User: The target is an HPt domain-containing protein from Lachnospiraceae: MSMVDELKELGANVDEAMQRFMNNAALYEKMLKKLPNMMKGKQVMEAIETGNIDGAIEIAHTLKGVLGNLSITPLYEAYTDIVALLRQNDMEKAKSILENSFPVEEKVAACIEKYQ

The starting nanobody, numbered sequentially along its chain: QVQLVESGGGLVQAGGSLRLSCAASGFTSDLYVMYWYRQAPGKEREWVAAIKSGSGSTRYADSVKGRFTISRDNAKNTVYLQMNSLKPEDTAVYYCNVLEYPRGGRARDYWGQGTQVTVSA

Folding the sequences together gives this model.
């Protein structure tokens, strides 16, 4: 089973990614290999808990863009919701979605690191 | 579809107690968080309390800690908010809310229609 096949099982939209990367699987995999270093969900949580809501939004919005670019759909959707809730000052619900996303973040990162 | 029906609101004198109920149905997942929110006239809606489906762990806004208790009756799929030592500033429409985490899907957000609580001096 390839890295991309395994990520597809975790919910990655590989067909969307191939369209975006012009069917260049090597380029897609190269960009995926950078994702674990960019996975900053815990830093979003810390920013919320210390009252740095603008910082939390900035980090979460950046991560939403990266995850969308790489077609990691379940995490992209989670961060889309997190950004919207933070902008509405609903910190408790944003934290709940963020906490629920951590196991998926870990599985995605572990999957990619296995193929480094 | 998750459906939520609140009840138990009413008029009470300061220092009194009320118990709100939220009957819930239509869950498609065993992973969810149930919340109480409230909205006073002219103010934004604010979070009051939360209870997780699995662990049953609870959290409270600072303004209600020690006075309000959230609890569940799993047999009836009902969440309660016991409100003690009520103050006029607790006057608001109280909303039941569920954030459900379907497996393999996006979190879903469901709201009840609210129940009025009025605390007179």
């Amino acid at each position: 089973m390839s890295m991309v096949d395994e990520l597809k099982e975790l919910g990655a939209n590989v067909d969307e990614a191939m369209q975006r990367f012009m069917n260049n699987a090597a380029l897609y995999e190269k960009m995926l290999k950078k994702l674990p270093n960019m996975m900053k969900g815990k830093q979003v949580m810390e920013a919320i808990e210390t009252g740095n809501i603008d910082g939390a939004i900035e980090i979460a919005h950046t991560l939403k863009g990266v995850l969308g670019n790489l077609s990691i759909t379940p995490l992209y959707e989670a961060y889309t919701d997190i950004v919207a809730l933070l902008r509405q000052n609903d910190m408790e619900k944003a934290k709940s979605i963020l906490e629920n996303s951590f196991p998926v973040e870990e599985k995605v990162a572990a999957c990619i690191e296995k193929y480094q | 579809q998750v459906q939520l029906v609140e009840s138990g609101g009413g008029l009470v004198q300061a220092g009194g107690s009320l118990r709100l109920s939220c009957a819930a149905s239509g869950f498609t997942s065993d992973l969810y968080v149930m919340y109480w929110y409230r909205q006073a006239p002219g103010k934004e809606r604010e979070w009051v309390a939360a209870i997780k489906s699995g662990s049953g762990s609870t959290r409270y806004a600072d303004s209600v800690k020690g006075r309000f208790t959230i609890s569940r009756d799993n047999a009836k799929n009902t969440v309660y908010l016991q409100m003690n030592s009520l103050k006029p500033e607790d006057t608001a429409v109280y909303y039941c809310n569920v954030l459900e985490y379907p497996r393999g899907g996006r979190a879903r957000d469901y709201w009840g229609q609210g129940t009025q609580v009025t605390v007179s001096a």

All structures and binding changes here come from computational prediction, not measurement.

The binder's N97, in CDR3, hydrogen-bonds to the target's K93. Does N97→G weaken the interaction?

Advisor: Yes, it weakens the predicted interaction. Glycine has no side chain to bond with target K93, and binder Y101 loses a hydrogen bond to target S96. New packing by the binder's A107 and W111 apparently cannot compensate.

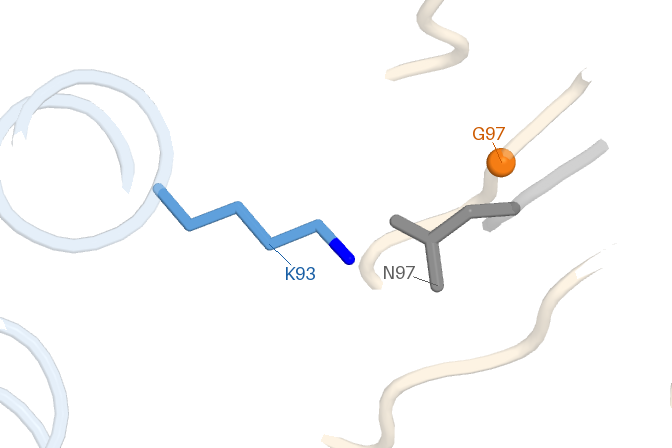
N97→G beside target K93, with the old side chain gray, the new one orange and target residues blue. Here and below, any dashes link polar atoms that lie close in one sampled model; the description keeps to bonds found in a majority of the models.

User: In CDR2, binder R59 forms a salt bridge with target E92, close to the like-charged K95, while A107 in CDR3 has no steady partner. What's R59→K/A107→G likely to do to binding?

Advisor: Likely diminish it greatly, with no reliable bound structure predicted. Lysine's shorter reach or glycine's flexibility could be responsible, but the pair doesn't separate them.

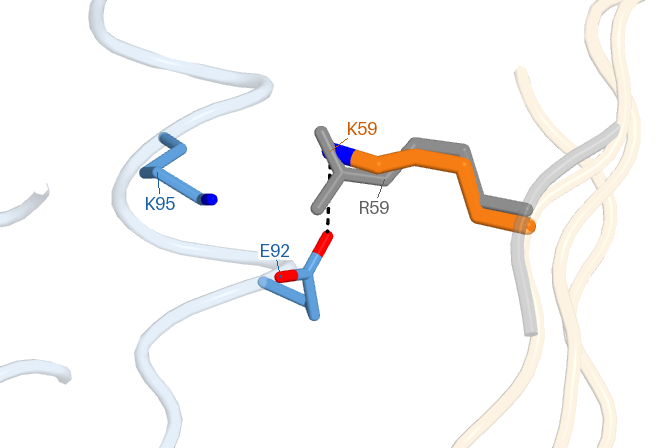
R59→K with target E92 and K95.

User: In CDR3, binder Y101 hydrogen-bonds to target S96 and I97 and rests against I97 and N100. Binder R106 lies against target E77 and pairs with D81. Would ordering Y101→S/R106→Q give me a better binder?

Advisor: Yes, a better predicted binder, and this becomes the best design so far. S101 hydrogen-bonds to target N100 through backbone and side chain, while Q106 only grazes E77 and D81. Binder G105 gains a backbone bond with target P74, and binder A107 bonds to target D81 and nestles against I97. The loop seems to settle differently, though neither mutation can be credited alone yet.

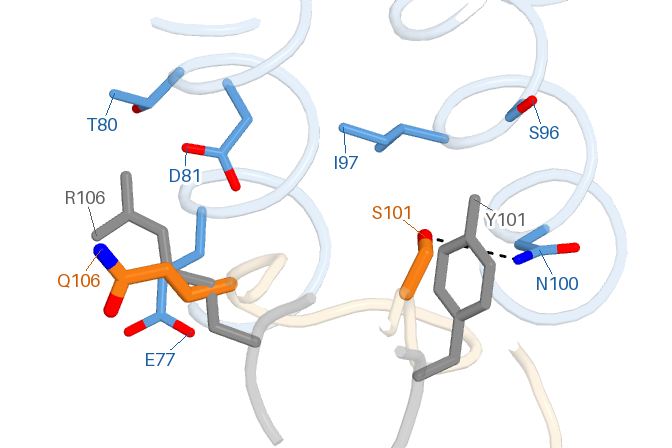
Y101→S/R106→Q with target E77, D81, S96, I97 and N100.

User: Does S101→Y/A107→P, changing those partners of target N100, D81 and I97, weaken the interaction?

Advisor: Yes, the predicted interaction is far weaker, with no convincing placement on the target. Proline lacks the backbone NH that probably bonds to target D81, although the returning tyrosine may contribute too.

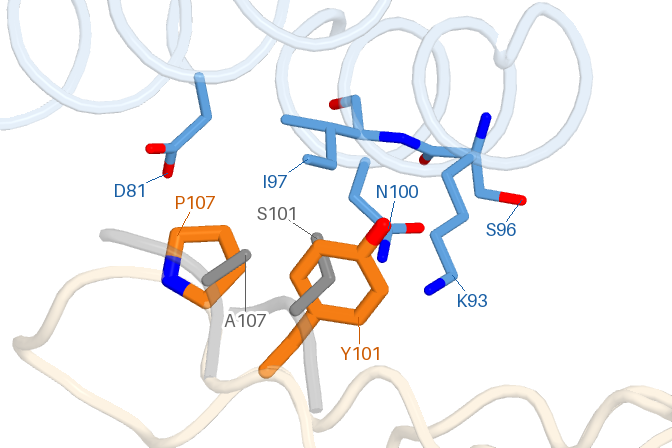
S101→Y/A107→P laid onto the earlier pose, with target D81, I97 and N100.

User: Binder Q106 only brushes target E77 and D81. What's Q106→R likely to do to binding?

Advisor: Enhance it, the model predicts, so this mutation is kept. Arginine lies against both acidic residues and restores the salt bridge to target D81, suggesting that this patch favors positive charge. The design now differs from the start only by Y101→S, which isolates that mutation as helpful.

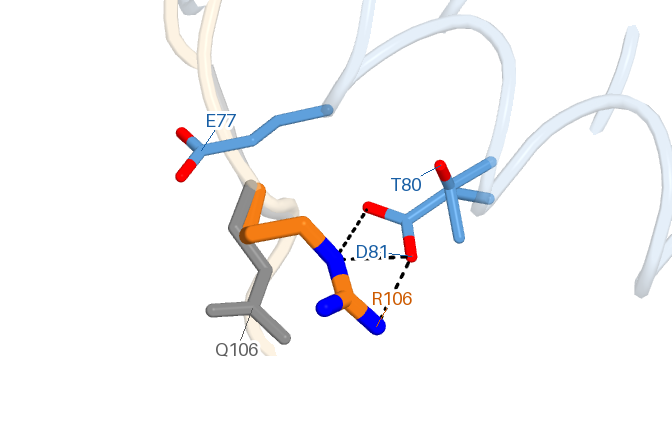
Q106→R with target E77, T80 and D81.

User: Binder T58, in CDR2, has no lasting target contact. Would ordering T58→A give me a better binder?

Advisor: No, expect a roughly equivalent binder, so T58 stays. Alanine makes no steady contact either, which probably explains the indifference.

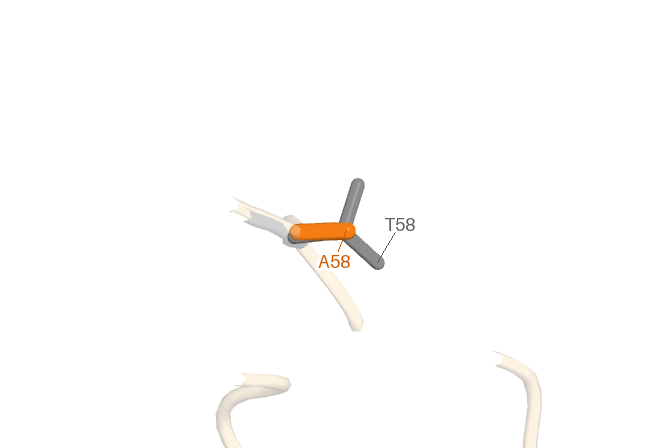
T58→A, with no target residue near enough to draw.

User: Binder Y35, in CDR1, rests on target K93 and hydrogen-bonds to S96. Does Y35→H weaken the interaction?

Advisor: Yes, it sharply weakens the modelled interaction. Histidine scarcely reaches either residue, probably because it is shorter. Binder R59 gains bonds to target S96 and E99, and binder S101 meets target I97, but these apparently fall short of replacing the tyrosine.

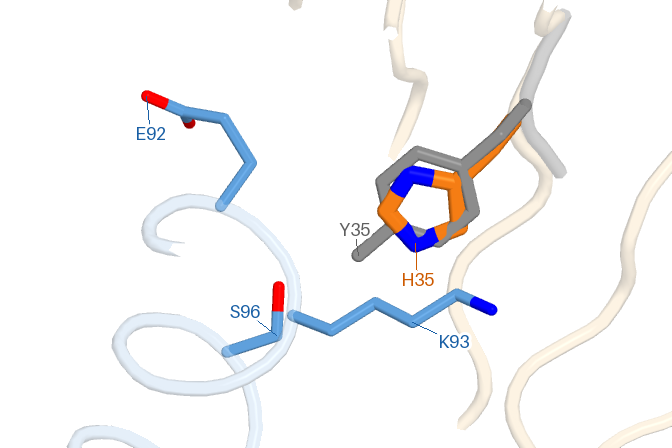
Y35→H with target E92, K93 and S96.

User: At that same contact with target K93 and S96, what's Y35→I likely to do?

Advisor: Likely diminish binding severely, and the prediction finds no dependable complex. Isoleucine is hydrophobic but has neither the flat ring nor the hydroxyl, so nonpolar bulk alone seems insufficient.

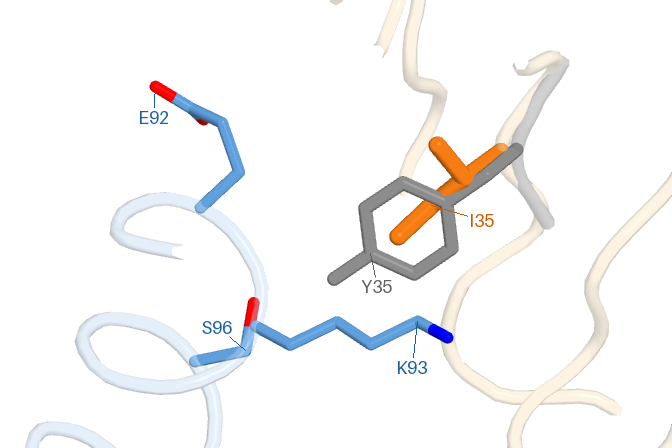
Y35→I laid onto the earlier pose, with target E92, K93 and S96.

User: Binder P102, in CDR3, just grazes target N100. Would ordering P102→Q give me a better binder?

Advisor: No, a much worse one in the prediction. Glutamine's contact is equally faint, but neighboring S101 loses its backbone bond to target N100. Proline's rigid ring may hold the loop in the shape that bond requires.

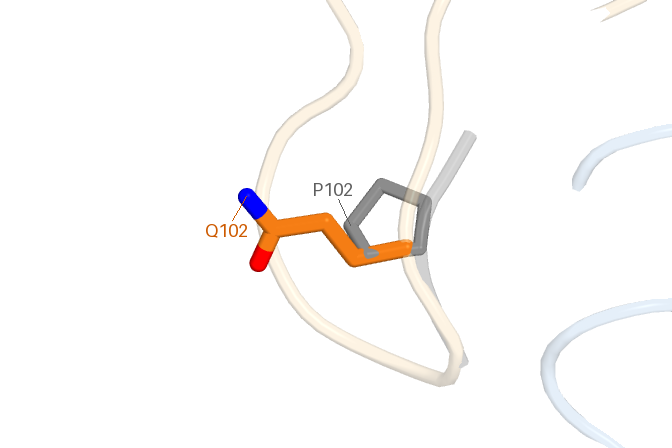
P102→Q, with no target residue near enough to draw.

User: Binder L99, in CDR3, sits against target K93 and I97. Does L99→Q weaken the interaction?

Advisor: Yes, the computed interaction weakens. Glutamine keeps both contacts, but binder Y35 loses its bond to target S96. A polar amide is probably a poorer match for isoleucine and the hydrocarbon stem of lysine.

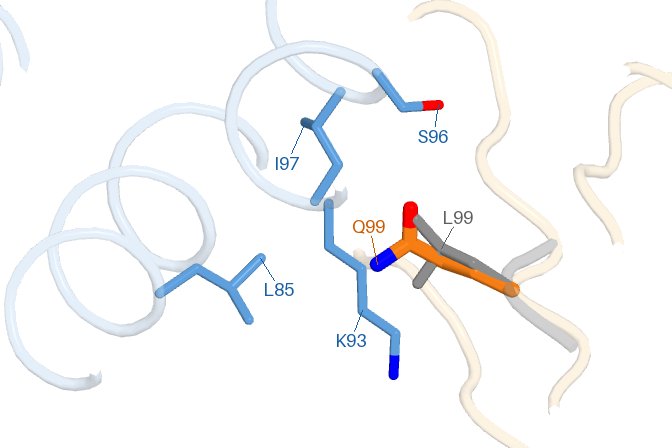
L99→Q with target L85, K93, S96 and I97.

User: Back at the tyrosine that meets target K93 and S96, what's Y35→D likely to do to binding?

Advisor: Likely diminish it drastically, with no trustworthy binding arrangement predicted. Although a negative charge might seem suited to target K93, aspartate is short and costly to bury. Together, the three replacements suggest that tyrosine's reach, ring and hydroxyl suit this spot.

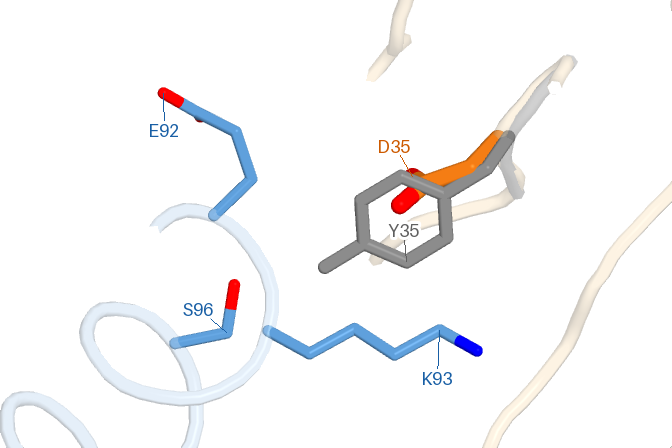
Y35→D laid onto the earlier pose, with target E92, K93 and S96.

User: Binder D109, in CDR3, forms a salt bridge with target K93. Would ordering D109→Q improve on what I have?

Advisor: No, expect a far worse binder, one the model cannot place with confidence. Glutamine can hydrogen-bond but is neutral, so pairing with the lysine's charge appears important.

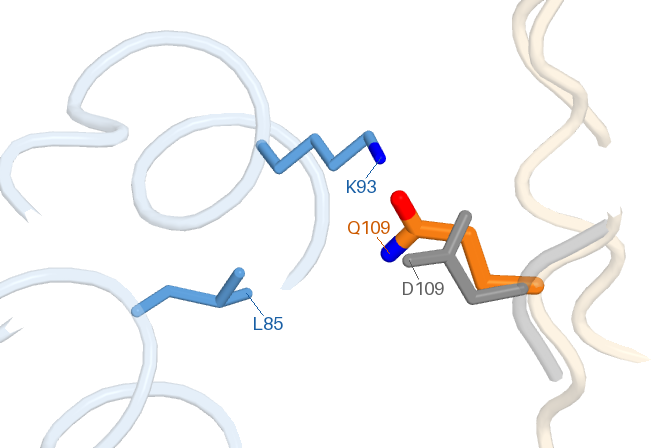
D109→Q laid onto the earlier pose, with target L85 and K93.

User: Binder N97 still hydrogen-bonds to target K93. Does N97→S weaken the interaction?

Advisor: No, the predicted interaction tightens, making this mutant the best design so far. Serine keeps the bond, and binder D109 now presses against target K93 as well as pairing with its charge. A smaller side chain may allow a closer fit while retaining the polar group that glycine lacks.

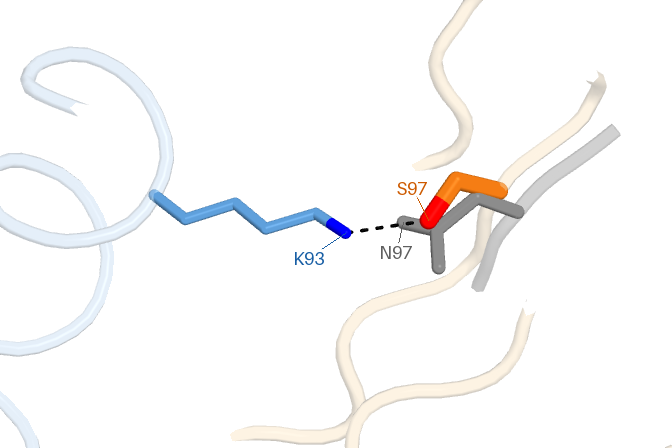
N97→S with target K93.

User: Binder S97 bonds to target K93, and binder A107 meets target D81 and I97. What's S97→N/A107→P likely to do to binding?

Advisor: Likely diminish it greatly, leaving no well-defined predicted complex. The previous best design docks with N97, so proline is the probable main cause, plausibly by removing the backbone bond to target D81.

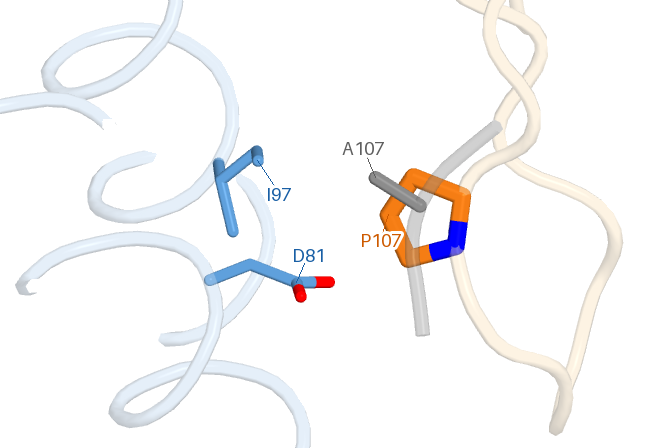
A107→P with target D81 and I97.

User: Binder G105, in CDR3, shares a backbone-to-backbone hydrogen bond with target P74. Would ordering G105→Y give me a better binder?

Advisor: No, a worse predicted binder. Tyrosine loses that bond and only skims target E77, while binder S101 loses both bonds to target N100. Binder R106 gains contact with target T80, but binder D109 comes near the target's like-charged D90. The loop may need a turn that glycine makes most easily.

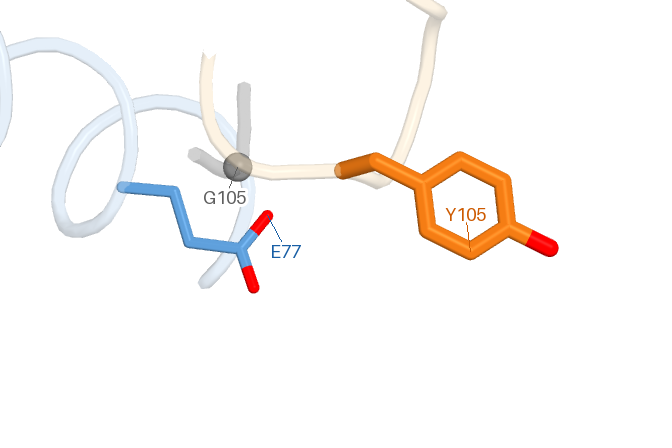
G105→Y near target E77, with the old binder laid onto the new pose.

User: Next to that partner of target P74, binder G104 lightly touches target P74, N100 and V104. Does G104→N/G105→E weaken the interaction?

Advisor: Yes, the modelled interaction weakens. Both new residues merely brush target E77. Hydrogen bonds to target P74, S96 and N100 disappear, although binder E44 gains one to target N89. The shift resembles that with G105→Y, so losing G105 may be enough, but this mutant doesn't isolate it.

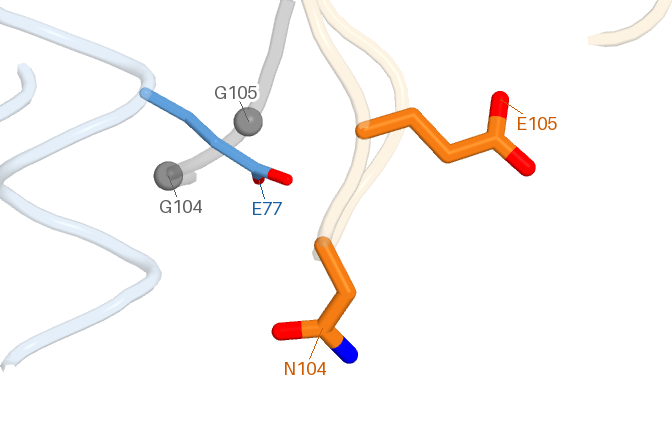
G104→N/G105→E near target E77, with the old binder laid onto the new pose.

User: Binder R106 lies along target E77 and D81, forming a salt bridge with the latter. What's R106→Y likely to do to binding?

Advisor: Diminish it greatly, according to the prediction. Tyrosine still meets target E77 but loses the salt bridge, and the loop's bonds to target N100 and P74 go too. Since glutamine also does worse than arginine, charge probably helps, and the bulky ring may additionally displace the loop.

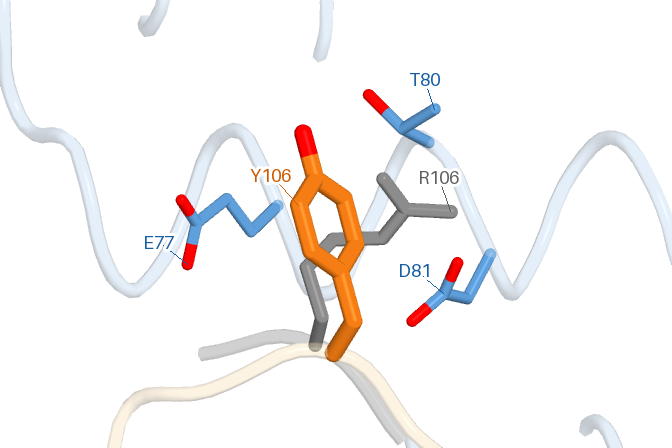
R106→Y with target E77, T80 and D81.

User: Which design is best overall?

Advisor: The one carrying N97→S/Y101→S, predicted to bind far better than the start through a confidently modelled interface: QVQLVESGGGLVQAGGSLRLSCAASGFTSDLYVMYWYRQAPGKEREWVAAIKSGSGSTRYADSVKGRFTISRDNAKNTVYLQMNSLKPEDTAVYYCSVLESPRGGRARDYWGQGTQVTVSA

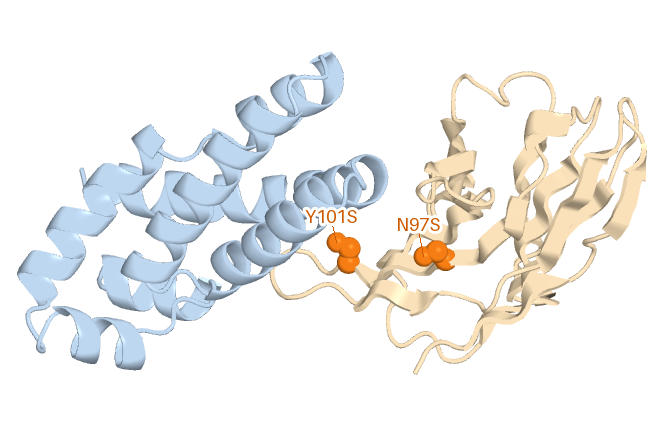
The final complex, with the target pale blue, the binder pale orange and the side chains changed by N97→S/Y101→S as orange spheres.

User: What does this target want from a binder?

Advisor: The predictions favor surrounding the target's K93, on a helix, with tyrosine at binder position 35, a small polar serine at 97, nonpolar leucine at 99 and a negative charge at 109. Along CDR3, they favor serine at 101 for target N100 and arginine at 106 for target E77 and D81. Binder P102, G105 and A107 appear to support the loop's shape and backbone bonds.

The binder's Y37 meets target D90 and K93, its W47 and R59 meet target E92, and its K52 pairs with target E99, though no mutant tests these individually.

The predictions argue against replacing binder Y35, neutralizing D109 or R106, making L99 polar, giving up P102, enlarging G105 or putting proline at 107.